The target is a tail fiber assembly protein from Escherichia.

Target sequence: MMKYLYVNNLAYPYELQSLYVEKGEWPEEKGVDIDEVIFREYFYDTPPEGKYRCVGEDGLPAWADIPPPTREEQIASAETKKQQLINQANEYINSKQWPGKAAIGRL

Starting minibinder: SKKKKKKILKKIKKLVKVLIEIMKDGGKIEELKEALKEVMKVLDDYGDSDLKKEAKELVKKEYNEIVDGDNIEQAIHRVLFFLALLIRELRSQ

Predicted structure:
């Protein structure tokens, strides 16, 4: 059974410990050991709807509720989405070789 | 063969170090995408196994879905999880 050091909401395989140490990246914090089953559930499988992974009070992975966006976050997200839609529309127009002039503006 | 397995093992270990370095350097998405291409090349040479197939699907997913602003550290940790399992699989043969 492969084991992982879980710390700071990340999992570090002991199988790779020497490579992490070589790069100076093995965590120095005391964490908890988790196994393959726990890793697959919290890191690989799709989270339950409306949840994200966090560090539980026991130091193990846990599911937390995604908080609803604030009004400011909703506005910022809408502006980002607007720009994405503009970019998608421009790609579509270019792929259809739209006339470069005000064809839309005449009607 | 034992010689082919040792070659693949060395390549996987090299890629593990590349991925750790990308994470250490503040992680640029283009560096990650180049590393994922190299991981896929090594997986193409890896022997047939369910684990290899699962790893290839993850690498494809990460390569195609990761964008600026994403947490590439989490993506790298998922890839390293599978590379660790592949190393164990090779050593057990």
């Amino acid at each position: 059974m492969m084991k992982y050091l879980y710390v700071n909401n990340l999992a570090y395989p002991y199988e790779l410990q020497s490579l992490y140490v070589e790069k100076g990246e093995w965590p120095e914090e005391k964490g908890v050991d988790i196994d393959e089953v726990i890793f697959r559930e919290y890191f690989y499988d799709t989270p339950p709807e409306g949840k994200y992974r966090c560090v539980g009070e026991d130091g193990l992975p846990a599911w937390a509720d995604i908080p609803p966006p604030t009004r400011e976050e909703q506005i910022a997200s809408a502006e980002t989405k607007k720009q994405q839609l503009i970019n998608q529309a421009n790609e579509y127009i270019n792929s259809k070789q739209w006339p470069g002039k005000a064809a839309i503006g005449r009607l | 063969s034992k010689k082919k397995k040792k070659k693949i093992l060395k390549k996987i270990k090299k890629l593990v170090k590349v991925l750790i370095e990308i994470m250490k350097d503040g992680g640029k998405i283009e560096e990650l995408k180049e590393a994922l291409k190299e991981v896929m090349k090594v997986l193409d040479d890896y022997g047939d196994s369910d684990l290899k197939k699962e790893a290839k699907e993850l690498v494809k997913k990460e390569y195609n879905e990761i964008v600026d602003g994403d947490n590439i550290e989490q993506a790298i940790h998922r890839v390293l999880f599978f590379l660790a399992l592949l190393i164990r699989e090779l050593r057990s043969q």

Nothing here is measured in a lab: every structure and every outcome is a computer prediction.

Round 1 tries R78Q in the binder's fourth helix. According to the prediction, it makes the binder no better or worse at holding the target. The arginine rests against target F43, while glutamine only grazes it, suggesting that this contact matters little here. The starting design remains the reference, the best so far, on which each round builds.

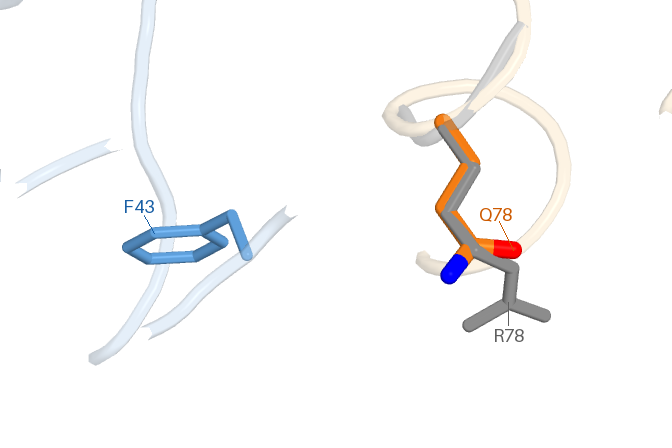
R78Q beside target F43, with the old side chain gray, the new one orange and target residues blue. The close-ups each come from a single predicted structure, whose polar contacts are dashed; the text counts only contacts that most of the models share.

Round 2 combines E21K, E54Q and F81W. Compared with the reference, this binder shows a large gain in predicted affinity. In helix 1, position 21 loses its salt bridge to target K23. In helix 3, position 54 trades a salt bridge with target R40 for a hydrogen bond to target Y44.

The binder shifts, and W81 in helix 4 lies against target A11, P13, F39 and F43. Unlike phenylalanine, tryptophan can donate a hydrogen bond, here to the backbone of target A11. That may help, though the three effects can't be separated. All three substitutions carry forward.

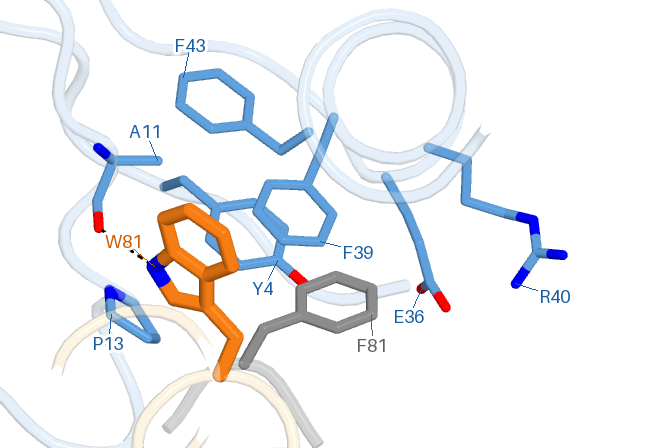
F81W among target Y4, A11, P13, E36, F39, R40 and F43.

Round 3 makes K17E, W81F and F82N. The computed takeaway is that binding deteriorates. In helix 1, K17 paired with target E22; glutamate pairs with target K23 instead, but brings its negative charge close to that same E22. Position 81 loses its hydrogen bond, and position 82 swaps aromatic packing against target Y44 for a hydrogen bond to it. Any of these could contribute, and none is kept.

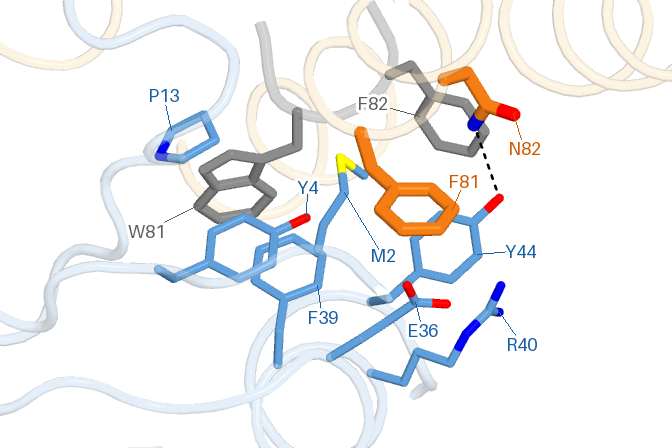
W81F and F82N with target residues including E36, F39, R40 and Y44.

Round 4 checks I20Y, L85F and R88L in silico, and the set looks like a major downgrade. Binder I20 nestled among target L19, Y20, K23 and E25. The binder now docks differently, with its new tyrosine reaching target A11 and Y12. F85 still touches target M2, but L88 can't keep the arginine's salt bridge to target E36. Tyrosine may be too bulky for the original site, though it isn't tested alone. The reference stays.

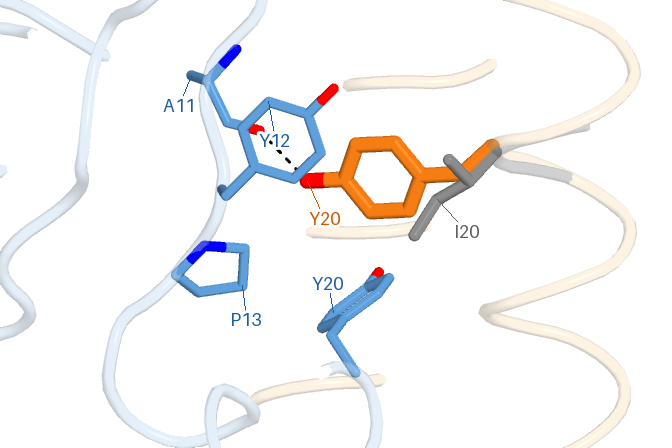
Binder substitution I20Y with target A11, Y12, P13 and Y20.

Round 5 introduces K17Y. With it present, the binder's hold is predicted to loosen sharply. Lysine does two jobs here: its carbon chain lies along target L19 and K23, and its charged tip pairs with target E22. Tyrosine keeps only the K23 contact, and binder I20 also loses some packing as the binder shifts. Those losses probably explain the drop, and K17 stays.

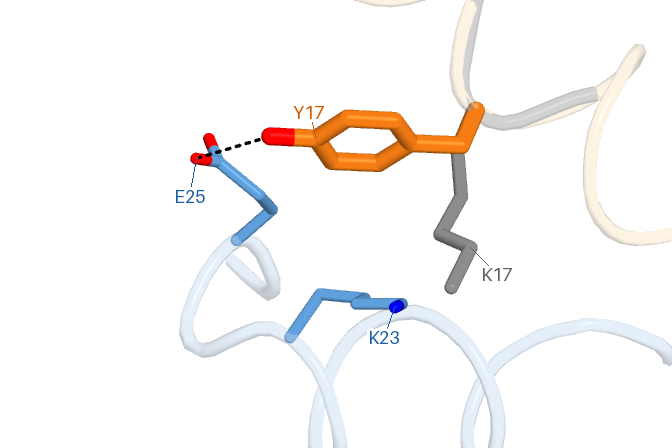
K17Y near target K23 and E25.

Round 6 pairs K24V with W81Y. Judged against the reference, the variant's modelled hold is firmer. In helix 1, valine still touches target E25 but gives up the lysine's hydrogen bond to the backbone of target K23.

Y81 leaves target A11 to sit among target M2, E36, F39 and Y44, hydrogen bonding to E36 and R40. A ring with a polar tip seems well suited to this partly greasy, partly charged patch. The binder also shifts, and its E73 gains a salt bridge to target R53. Neither substitution can take sole credit, and both enter the reference.

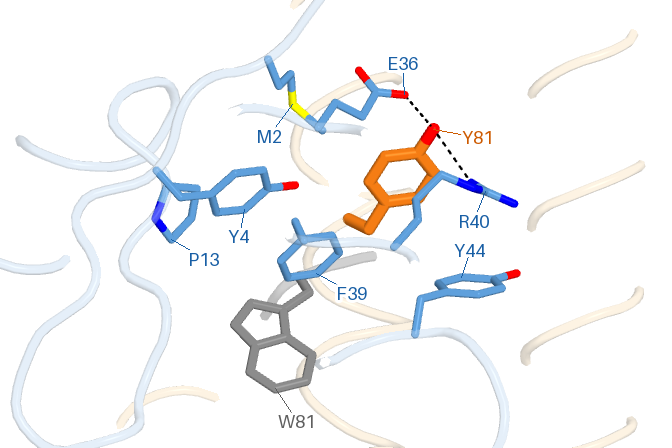
W81Y with target residues including M2, E36, F39, R40 and Y44.

Round 7 tests K13W and R78I. The prediction says they make the binder far worse at holding the target. In the reference, K13 in helix 1 leans on target L19, while R78 now lies against target Y44 and hydrogen bonds to its backbone. An isoleucine side chain can't make that bond, but the variant can't be placed reliably on the target, so the cause is uncertain. Both are dropped.

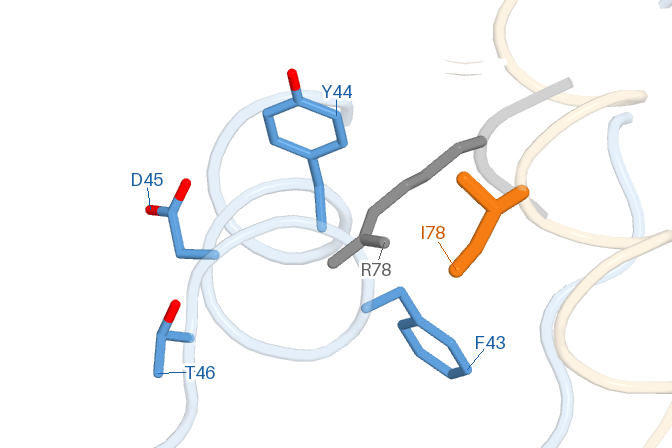
R78I with target F43, Y44, D45 and T46.

Round 8 brings Q74H, R78L and R88N, all in helix 4. Relative to the reference, the binder shows a large loss of predicted affinity. Q74 hydrogen bonded to the target backbone at Y44 and D45, with R78 alongside, and neither replacement keeps a lasting contact. N88 touches target M2, without the salt bridge R88 was making to target E15. Losing several polar links at once is a plausible cause, and the reference is unchanged.

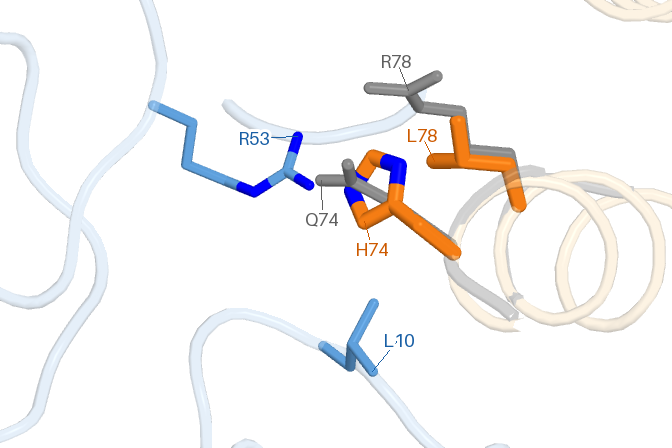
Q74H and R78L with target L10 and R53.

Round 9 tries K13F alone. The upshot is that predicted binding deteriorates. Phenylalanine touches target L19 just as lysine did, so the local contacts don't explain the result. Farther away, binder H77 loses its hydrogen bond to the backbone of target A11, which may play a part. K13 stays.

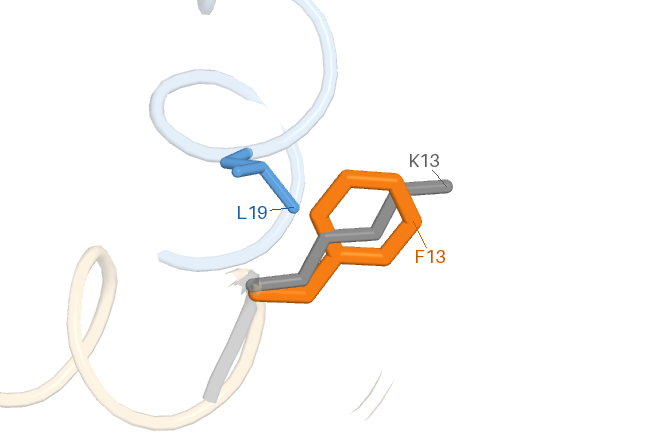
K13F beside target L19.

Round 10 puts R91L through the calculation, and it looks like a wash. Near the end of helix 4, R91 only brushes target E15, and leucine finds no consistent partner. There seems to be little to lose here, and the reference keeps its arginine.

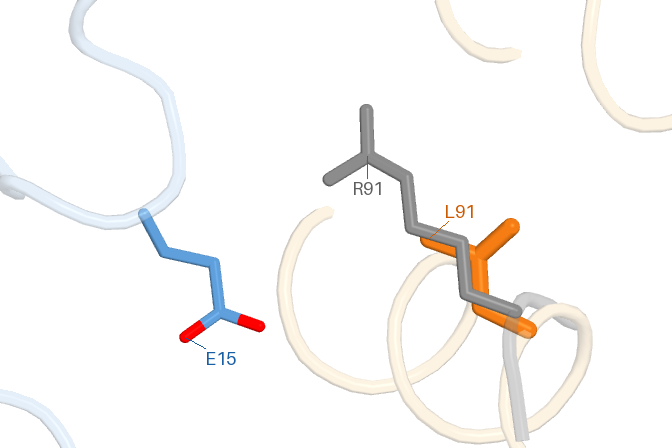
R91L near target E15.

Round 11 makes A84V in helix 4. With valine there, the binder's hold is expected to loosen. Both residues touch target M2, E15 and L16, but nearby binder L80 loses its contact with target L16. The two extra methyl groups may prop apart a spot where alanine fits closely. The substitution is set aside.

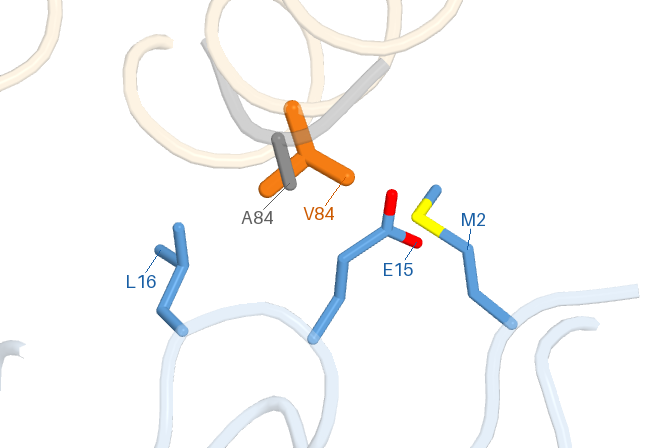
A84V against target M2, E15 and L16.

Round 12 combines Q74R and R78N. Set against the reference, this variant's predicted hold is much looser. Both original residues hydrogen bond to the target backbone around Y44. Their replacements are still polar, but one is longer and the other shorter, which could spoil the geometry. Without a trustworthy model of the complex, that remains a guess. Neither is kept.

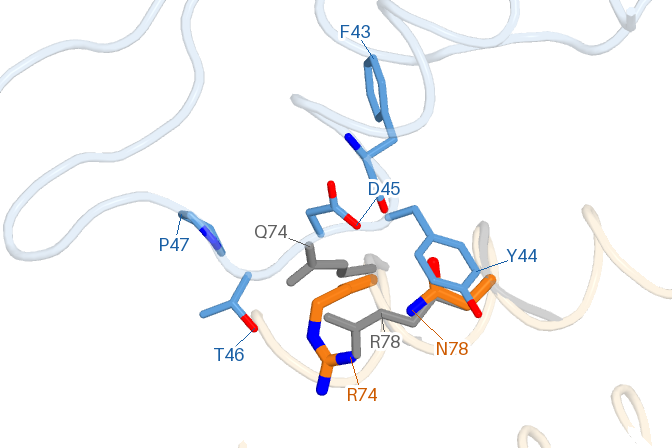
Q74R and R78N laid onto the reference pose, with target F43 through P47.

Round 13 tests L85E in helix 4. By the prediction, it leaves the binder worse at holding the target. Leucine sits against the greasy side chain of target M2, whereas glutamate merely skims target K3. Binder Y81 and A84 lose touch with target M2 as well, suggesting that the charge unsettles a small hydrophobic cluster. L85 stays.

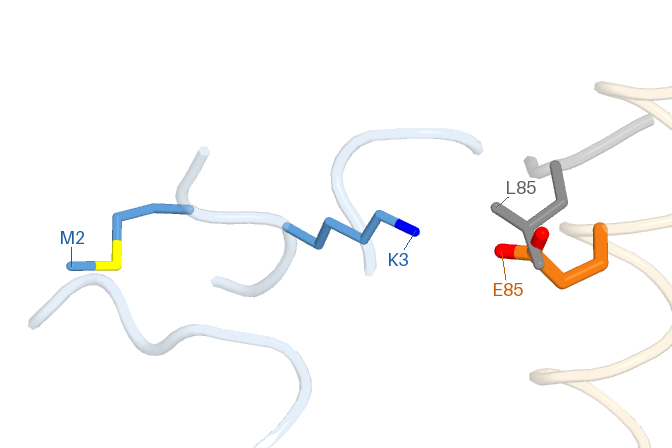
L85E with target M2 and K3.

Round 14 tries K17W. In comparison with the reference, the binder loses computed affinity. Like tyrosine before it, tryptophan touches target K23 but gives up both target L19 and the salt bridge to target E22. Binder I20 again slips off target L19. A large ring is apparently no substitute for a flexible, positive side chain, and the lysine remains.

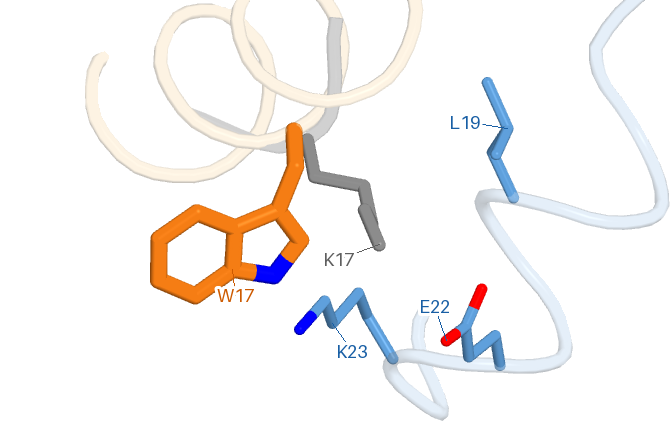
K17W with target L19, E22 and K23.

Round 15 introduces H77Y in helix 4. Here the modelled takeaway is that binding improves. Histidine hydrogen bonds to the backbone of target A11 and rests against target F39 and F43. Tyrosine keeps all of that and also presses against A11, while binder Y81 gains packing against target R40. The larger ring probably fills the site more fully without sacrificing the polar link. H77Y joins the reference.

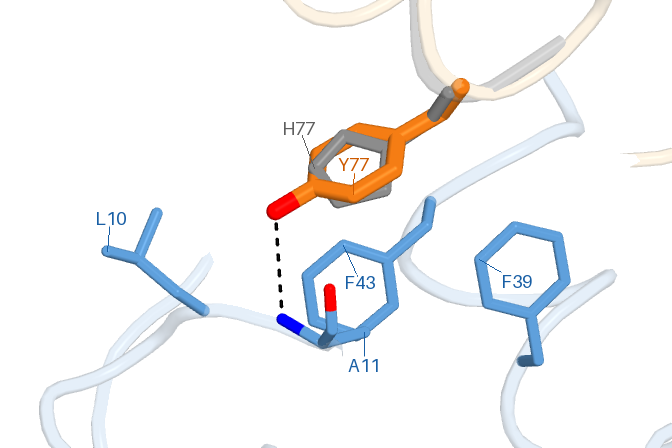
H77Y among target L10, A11, F39 and F43.

Round 16 checks R78K in silico, and it looks like an even trade. Lysine still lies against target Y44 but lacks the arginine's hydrogen bond to the backbone. That bond therefore seems dispensable, at least while a long, positive side chain remains. The reference keeps R78.

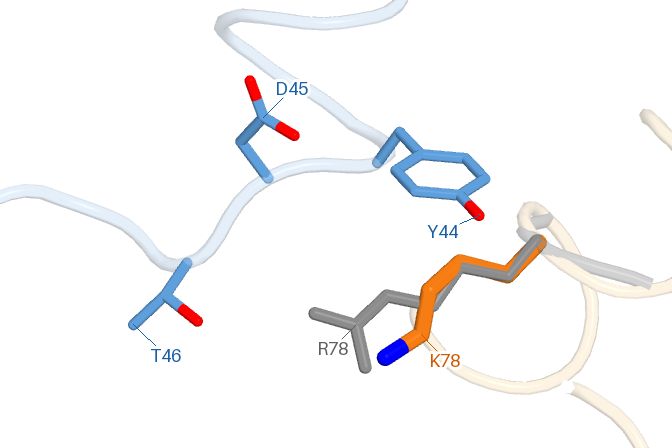
R78K beside target Y44, D45 and T46.

Round 17 pairs I20M with Y81F. With both in place, the hold is predicted to loosen. Methionine keeps the isoleucine's contact with target Y20 but loses target L19 and E25. F81 has the same neighbors as Y81, but without the hydroxyl it makes no hydrogen bonds to target E36 and R40. Either loss, or both, could be responsible, and neither substitution is adopted.

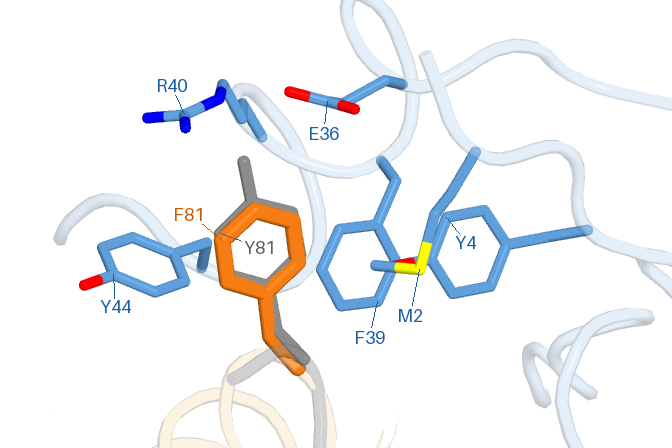
Y81F with target M2, Y4, E36, F39, R40 and Y44.

The best design overall comes from round 15. It carries E21K, K24V, E54Q, H77Y and F81Y, and is predicted to bind far better than the start, through a confidently modelled interface.

Final minibinder: SKKKKKKILKKIKKLVKVLIKIMVDGGKIEELKEALKEVMKVLDDYGDSDLKKQAKELVKKEYNEIVDGDNIEQAIYRVLYFLALLIRELRSQ

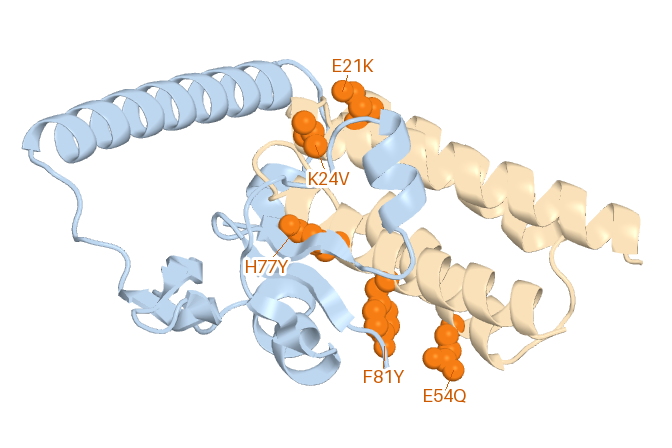
The final complex, with the target pale blue, the binder pale orange and the side chains that differ from the start as orange spheres.

So what does this target want from a binder? The predictions favor an interface carried by helices 1 and 4. On helix 1, they favor lysine at 17, which both lies along target L19 and pairs with target E22, beside hydrophobic V16 and I20. Aromatic replacements at 13 and 17 are best avoided.

On helix 4, they favor rings that can also hydrogen bond: Y77 against target A11, F39 and F43, and Y81 reaching target E36 and R40. The case for Y77 is cleaner, since position 81 never changes alone. Near target M2, position 84 does better small, and position 85 hydrophobic rather than acidic.

Among the binder's polar residues, 78 accepts arginine or lysine (and glutamine in the starting design), while 91 tolerates leucine. Q74 and R88 link to the target's Y44–D45 backbone and E15, respectively. Every combination that replaces either is predicted to bind much worse, so keeping both is the cautious choice, even though neither is tested by itself.